The target was DNA gyrase subunit A from Microbacterium, possibly a single domain of it.

Target sequence: MTADRKNLLTRREIVAAYVAVLDRLDEFVQICATTQGGRDQVRAAVQDAFGLTEIPSEAVLTMQMHRLSPPERQKVRDELAALDAEIERNGY

Starting binder: SEELEEYKNQFNNIKYLLRNLRDYIEDRVDEEDEDGEGDEKAEELKEIYKKIEDVVEKIREDEDDADKVEEDLQKIVEFILELIEIIQR

This is the structural model for those sequences.
């Protein structure tokens, strides 16, 4: 019960982060290229710029580039909409 | 110098992105080989990634010059953005 709710909300956070970054890829690349320090500082800068928690930020940093193609981008947007509908049906 | 070290750290931060892009291009080439003739998109991606590799080699040659490392890093970023634009077509 509680694990199912947590898993759904966590998945929604990750998919929403994918959408946000895919919509602002030039900003994402600039953060990676211009942030002072190492990987931990880049993750923190991504968190701040996109309003993300740590888990979604790690997911974005490891996101595979096939997600950039138009059909794969649409699948990500469709998944976000489906998650939002499920969350609404469950009253979370 | 501190400037040089910082630009090299920034370059290190984008290496993960570069490997991820290389892997994508390699996977696309493998799919093209099964279909026969060359994919113009795959060829365009390969050409741009080769330019990135050339700039990476220049960074190794210019390790002690912060202005040159910064310039080369900016070139890599511009090429990355070109790859992304092509992938999004």
């Amino acid at each position: 019960m509680t694990a199912d709710r947590k898993n759904l909300l966590t998945r929604r956070e990750i998919v929403a982060a994918y959408v946000a970054v895919l919509d602002r890829l030039d900003e994402f690349v600039q953060i990676c290229a211009t942030t002072q320090g190492g990987r931990d500082q880049v993750r923190a800068a991504v968190q701040d710029a996109f309003g993300l928690t740590e888990i979604p930020s790690e997911a974005v940093l490891t996101m595979q580039m096939h997600r950039l193609s138009p059909p794969e981008r649409q699948k990500v947007r469709d998944e976000l909409a489906a998650l939002d509908a499920e969350i609404e049906r469950n009253g979370y | 110098s501190e400037e040089l070290e910082e630009y090299k750290n920034q370059f290190n931060n984008i290496k993960y992105l570069l490997r991820n892009l290389r892997d994508y291009i390699e996977d696309r080439v493998d799919e093209e080989d099964e279909d026969g003739e060359g994919d113009e998109k795959a060829e365009e991606l390969k050409e741009i990634y080769k330019k990135i590799e050339d700039v990476v080699e220049k960074i190794r040659e210019d390790e002690d010059d912060a202005d040159k490392v910064e310039e080369d890093l900016q070139k890599i970023v511009e090429f990355i953005l070109e790859l992304i634009e092509i992938i999004q077509r």

All structures and effects on binding described here were computed, not measured.

## N20L

N20L, compared with the starting baseline, was predicted to reduce affinity sharply. In binder helix 1, N20 had touched target M65 and hydrogen-bonded to the backbone of target M63. Leucine's side chain cannot form such a bond, but the mutant could not be placed reliably on the target, so the cause stayed uncertain.

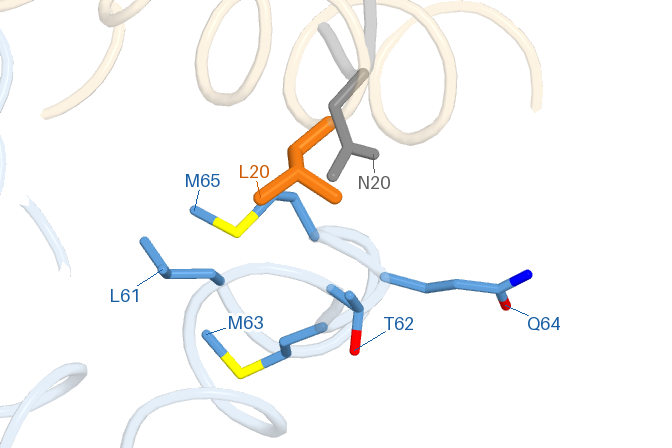
N20L beside target M63 and M65, with the old side chain gray, the new one orange and target residues blue. Throughout, dashed lines are the polar contacts of just the one model drawn; a bond that most other predictions lack is treated as absent in the text.

## Q10L/I87S

Q10L/I87S likely made a much poorer binder than the baseline. Q10, in helix 1, had rested against target A33 and T34 and hydrogen-bonded to the T34 backbone, while I87, in helix 3, met target L68. The replacements removed a polar group at one site and nonpolar bulk at the other. No dependable complex emerged, and either could have been responsible.

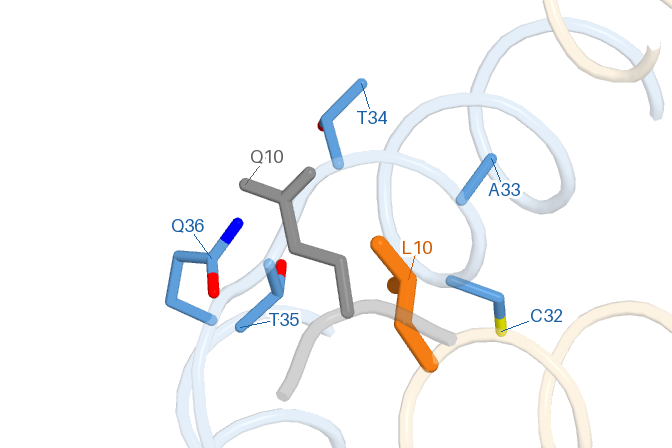
Q10L with target residues C32 to Q36.

## L17I

Applied to this binder, L17I was predicted to be about neutral for binding. L17, in helix 1, had contacted target V29 and M65, whereas isoleucine reached target C32. Binder N20 lost its bond to target M63, and binder Y24 its contact with target M65. The new hydrophobic contact may have offset these losses. The baseline kept L17.

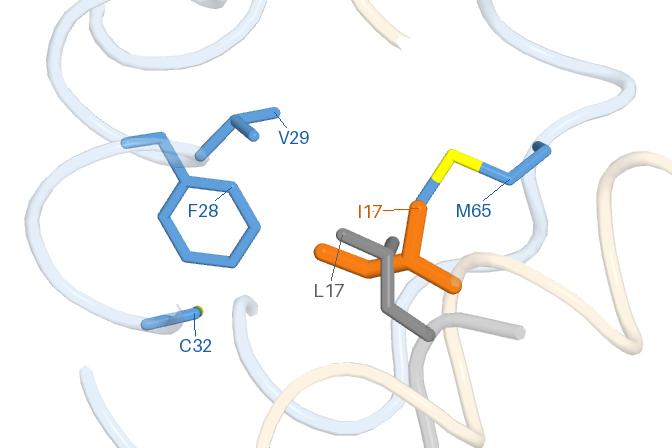
L17I among target F28, V29, C32 and M65.

## Y16P/Q88A

Against the baseline, Y16P/Q88A won on predicted affinity. Y16, in helix 1, had lain against target L61 and T62, but proline made no lasting contact. In helix 3, Q88 had grazed target L22, L25, L68, P70 and R73, and alanine brushed only L68 and P70. These contacts did not explain the gain, particularly as proline usually strains a helix, and neither replacement could be credited alone. Both entered the baseline.

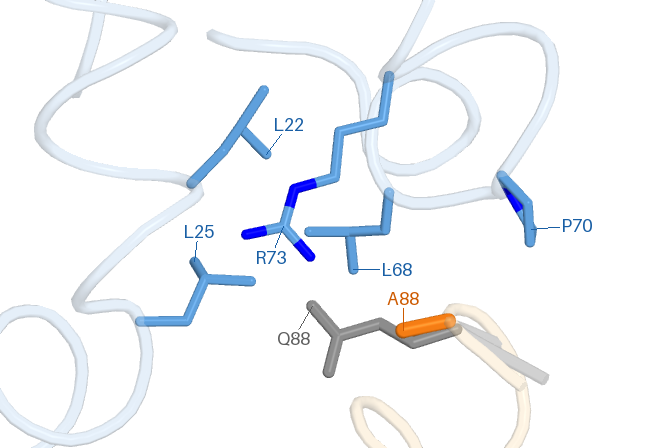
Q88A near target L22, L25, L68, P70 and R73.

## N13Q/A88I

With N13Q/A88I, the binder was expected to hold the target far more loosely, and its position became uncertain. N13, in helix 1, had hydrogen-bonded to the backbone of target G37 and touched target G38 and V42. Glutamine's extra carbon may have misplaced the amide, or isoleucine may have crowded target L68 and P70, which binder A88 had only skimmed.

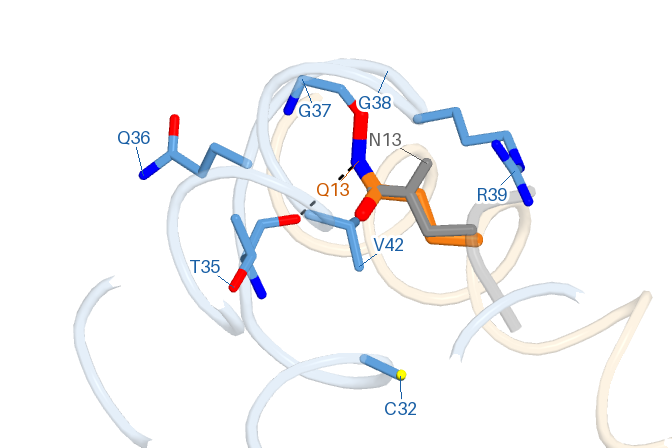
N13Q beside the target's T35 to G38 loop, C32, R39 and V42.

## Q10V/Y24L

Q10V/Y24L raised the prospect of a large affinity loss. Valine lacked the amide that had linked binder Q10 to the target T34 backbone. Leucine removed the aromatic ring of Y24, in helix 1, which had sat against target M65 and H66. Both changes were plausible causes, and modelling gave no trustworthy arrangement to examine.

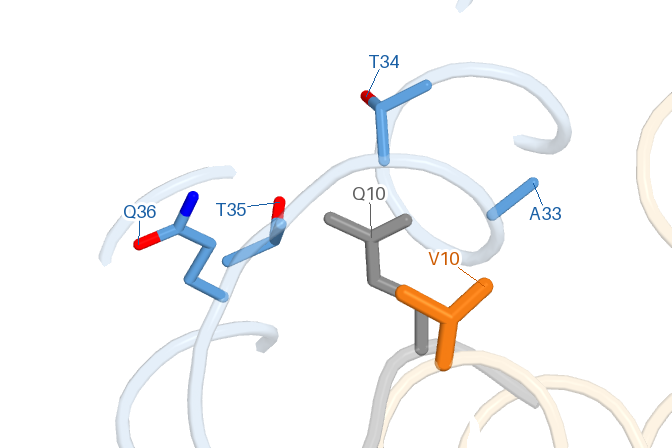
Q10V with target A33, T34, T35 and Q36.

## Q10N

Q10N, compared with the baseline, was predicted to enhance affinity. Asparagine still touched target A33 and T34, but exchanged the hydrogen bond to the T34 backbone for bonds to the A33 backbone and to Q36. Binder N9 also gained contact with target Q36 and bonds to the target backbone at T35 and G37. The shorter amide probably let helix 1 settle against this loop, whose backbone offered several polar partners. Q10N was carried forward.

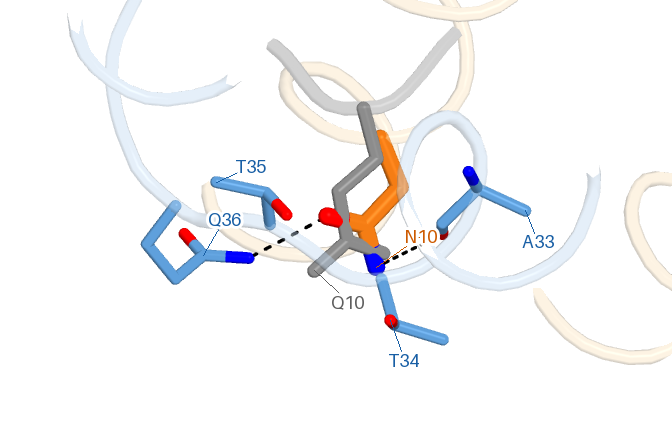
Q10N with target A33, T34, T35 and Q36.

## N20I

N20I likely gave a far weaker binder than the baseline. Isoleucine touched target M65, as asparagine had. Further along the helix, however, binder N9 lost its links to target T35 and Q36, and binder N10 its bond to Q36. N20 no longer bonded to target M63 in this baseline, so that bond could not account for both leucine and isoleucine faring badly. A bulkier nonpolar side chain here may instead have disturbed the seating of helix 1.

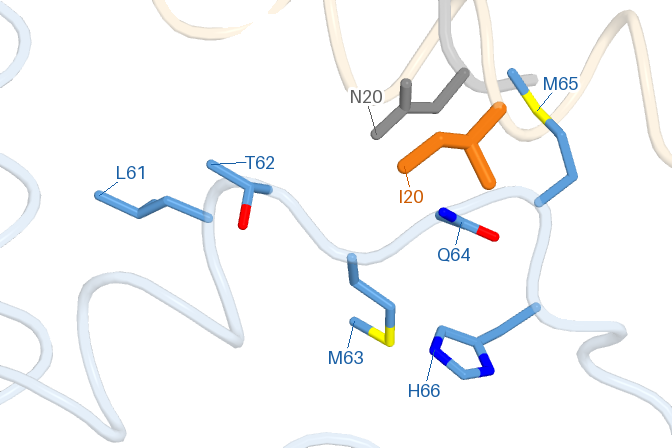
N20I alongside target residues L61 to H66.

## N10Q/N20L

N10Q/N20L was predicted to be highly detrimental to binding, and no reliable complex was found. It gave up the binder asparagine that bonded to target A33 and Q36 and put leucine where binder N20 had met target M65. Each choice had already been the less favorable one in a single-replacement comparison, so both may have contributed.

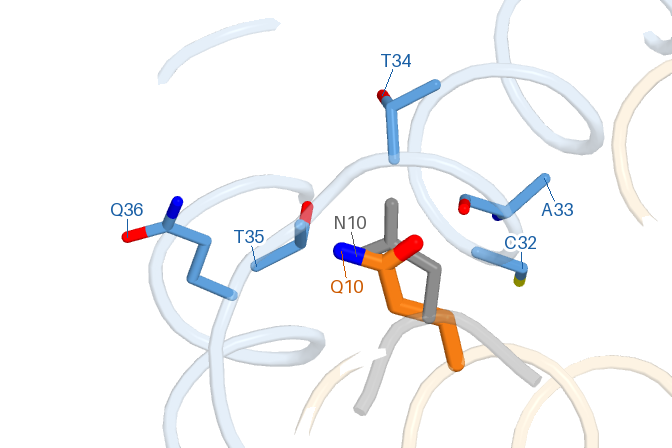
N10Q with target residues C32 to Q36.

## L81I/I87D

Against the baseline, L81I/I87D lost heavily on predicted affinity. In helix 3, L81 had contacted target D26 and V29, and I87 target L68. Aspartate brought a charge to a hydrophobic contact, while isoleucine moved the branch at position 81 closer to the backbone. The charge seemed the more disruptive change, but the mutant's placement was uncertain and the two were not tested separately.

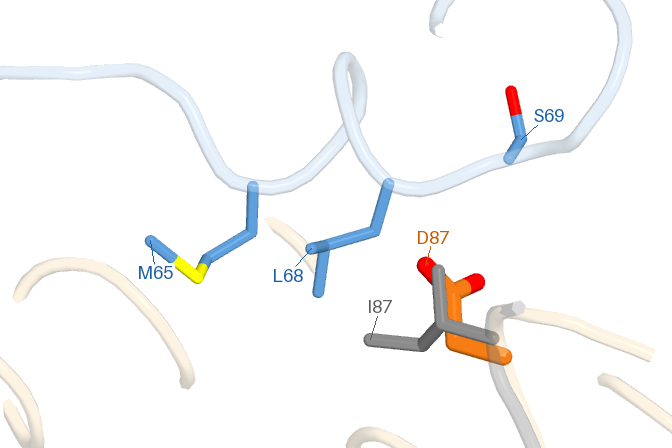
I87D near target M65, L68 and S69, with the mutant laid onto the earlier design's pose.

## I14L

With I14L, the binder was expected to hold the target about as tightly as the baseline did. Both side chains, in helix 1, nestled against target C32 and A33. This small nonpolar patch apparently accepted either branching pattern. I14 was retained.

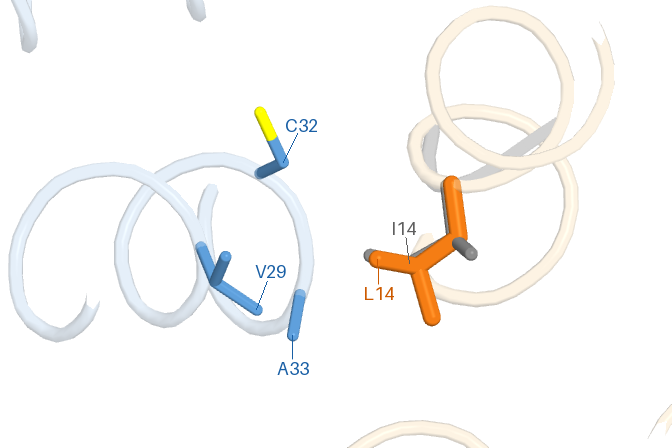
I14L facing target V29, C32 and A33.

## I84L

I84L looked likely to leave affinity essentially unchanged. Leucine in helix 3 reached the same target residues as isoleucine, L25 and L68. A hydrophobic side chain of this size seemed sufficient in either shape, and the baseline kept I84.

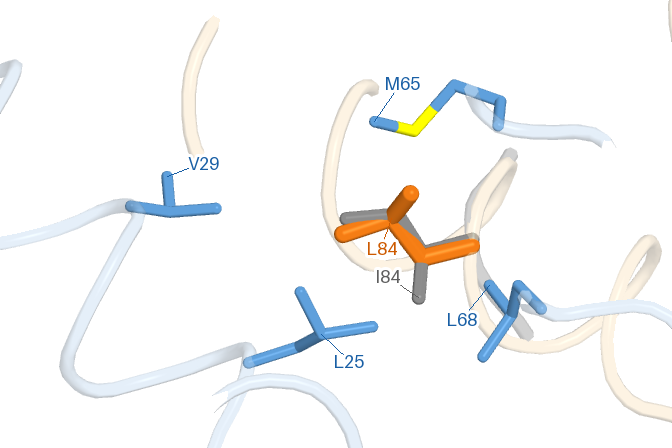
I84L among target L25, V29, M65 and L68.

## Y24D/A88Q

Y24D/A88Q, compared with the baseline, was predicted to reduce affinity greatly. Binder D24 still touched target M65 and H66, and the restored Q88 again grazed target L22, L25, L68, P70 and R73. A small charged group probably covered methionine less well than an aromatic ring, but the return to glutamine may also have cost something.

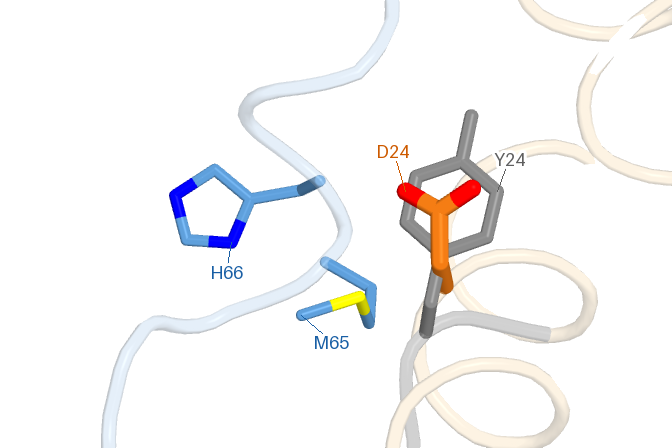
Y24D against target M65 and H66.

## N10L

N10L likely made a much poorer binder than the baseline. Leucine touched target A33, T34, T35 and Q36, but could not reproduce asparagine's hydrogen bonds to A33 and Q36. Binder N9 also lost its bond to the target T35 backbone and its contact with Q36. This single replacement suggested that the site needed polar pairing more than added nonpolar surface.

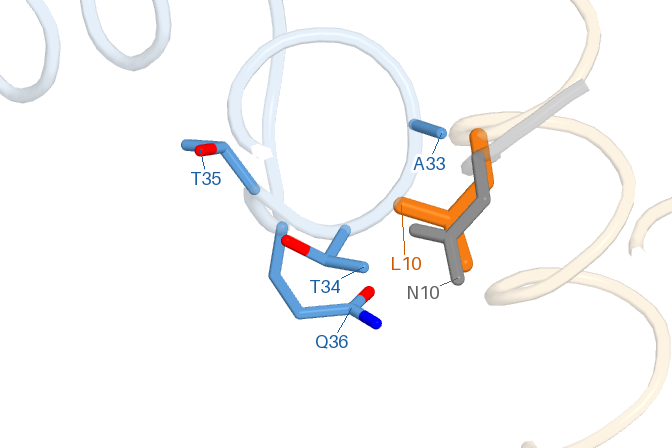
N10L with target A33, T34, T35 and Q36.

## E6Q/I84N

Applied to this binder, E6Q/I84N was predicted to harm binding severely. Q6, in helix 1, kept the contact with target Q36 and added a bond to the target G37 backbone. Binder N84 still touched target L25 but left L68 and bonded to R73.

The binder shifted. Its N10 and N20 gained bonds to the target backbone at T35 and M65, respectively, and its N13 reached target C32, while its N9 lost its hold on target T35, Q36 and G37. The new bonds may not have repaid that loss and the weaker hydrophobic contact, though neither replacement was isolated.

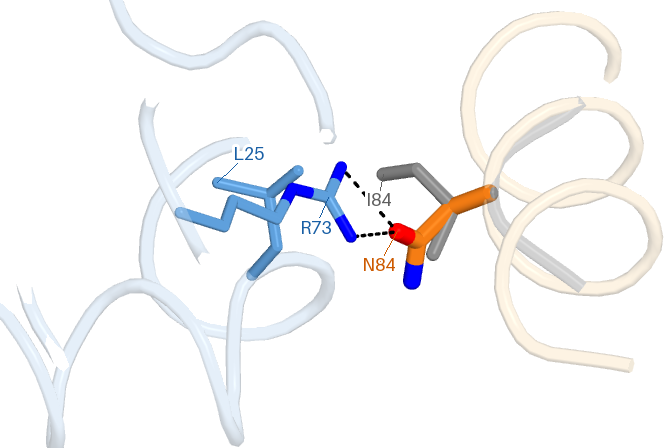
I84N with target L25 and R73, with the old binder laid onto the new pose.

## V77H

Against the baseline, V77H lost by a wide margin on predicted affinity. V77, in helix 3, had only brushed target V29, Q30 and A33. Histidine pressed against Q30 and hydrogen-bonded to it. Binder E6 gained a bond to target Q36, while binder N9 lost contact with that residue. These changes did not readily explain so large a drop, although the ring may have been too bulky or polar for the site.

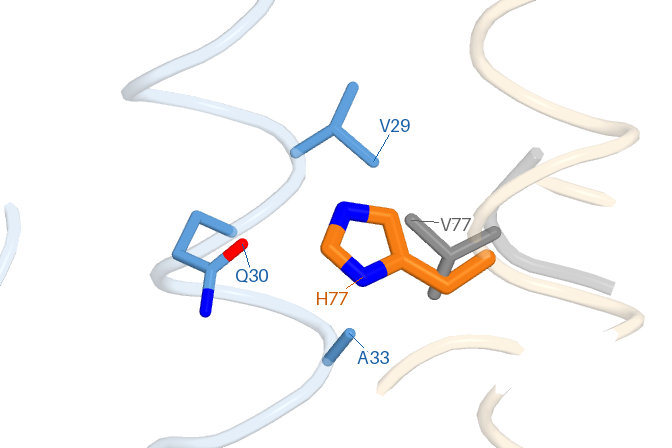
V77H near target V29, Q30 and A33.

## The resulting design

The best design was the Q10N mutant, which also carried Y16P/Q88A. It was predicted to bind far better than the start, with a confidently modelled interface.

Final binder: SEELEEYKNNFNNIKPLLRNLRDYIEDRVDEEDEDGEGDEKAEELKEIYKKIEDVVEKIREDEDDADKVEEDLQKIVEFILELIEIIAR

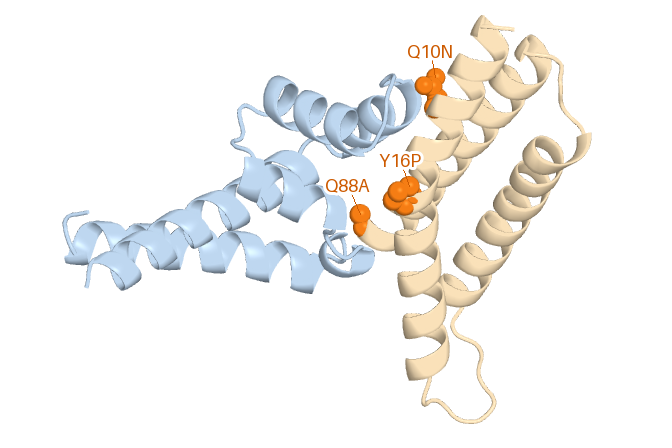
The whole final complex, with the target pale blue, the binder pale orange and side chains that differ from the start as orange spheres.

## What the predictions favored

The predictions favored short polar side chains facing the target from A33 to G37. Binder N9, N10 and N13 all hydrogen-bonded to its backbone there. The evidence was clearest at position 10, where asparagine outperformed both glutamine and leucine.

The rest of the interface was largely hydrophobic. Binder I14 met target C32 and A33, while binder L17, L21 and Y24 gathered around target M65. In helix 3, I80, L81, I84 and I87 covered target L25, V29 and L68. Leucine and isoleucine were about interchangeable at binder positions 14, 17 and 84. Proline at 16 and alanine at 88 were favored as a pair, for unclear reasons.

The clearest things to avoid in the binder were leucine at 10, leucine or isoleucine in place of N20, and histidine in place of V77. Polar or charged replacements at 24, 84 and 87 also fared badly, as did leucine at 24 and glutamine at 13, though each was tested only alongside another change. Extra hydrogen bonds alone did not ensure better predicted binding.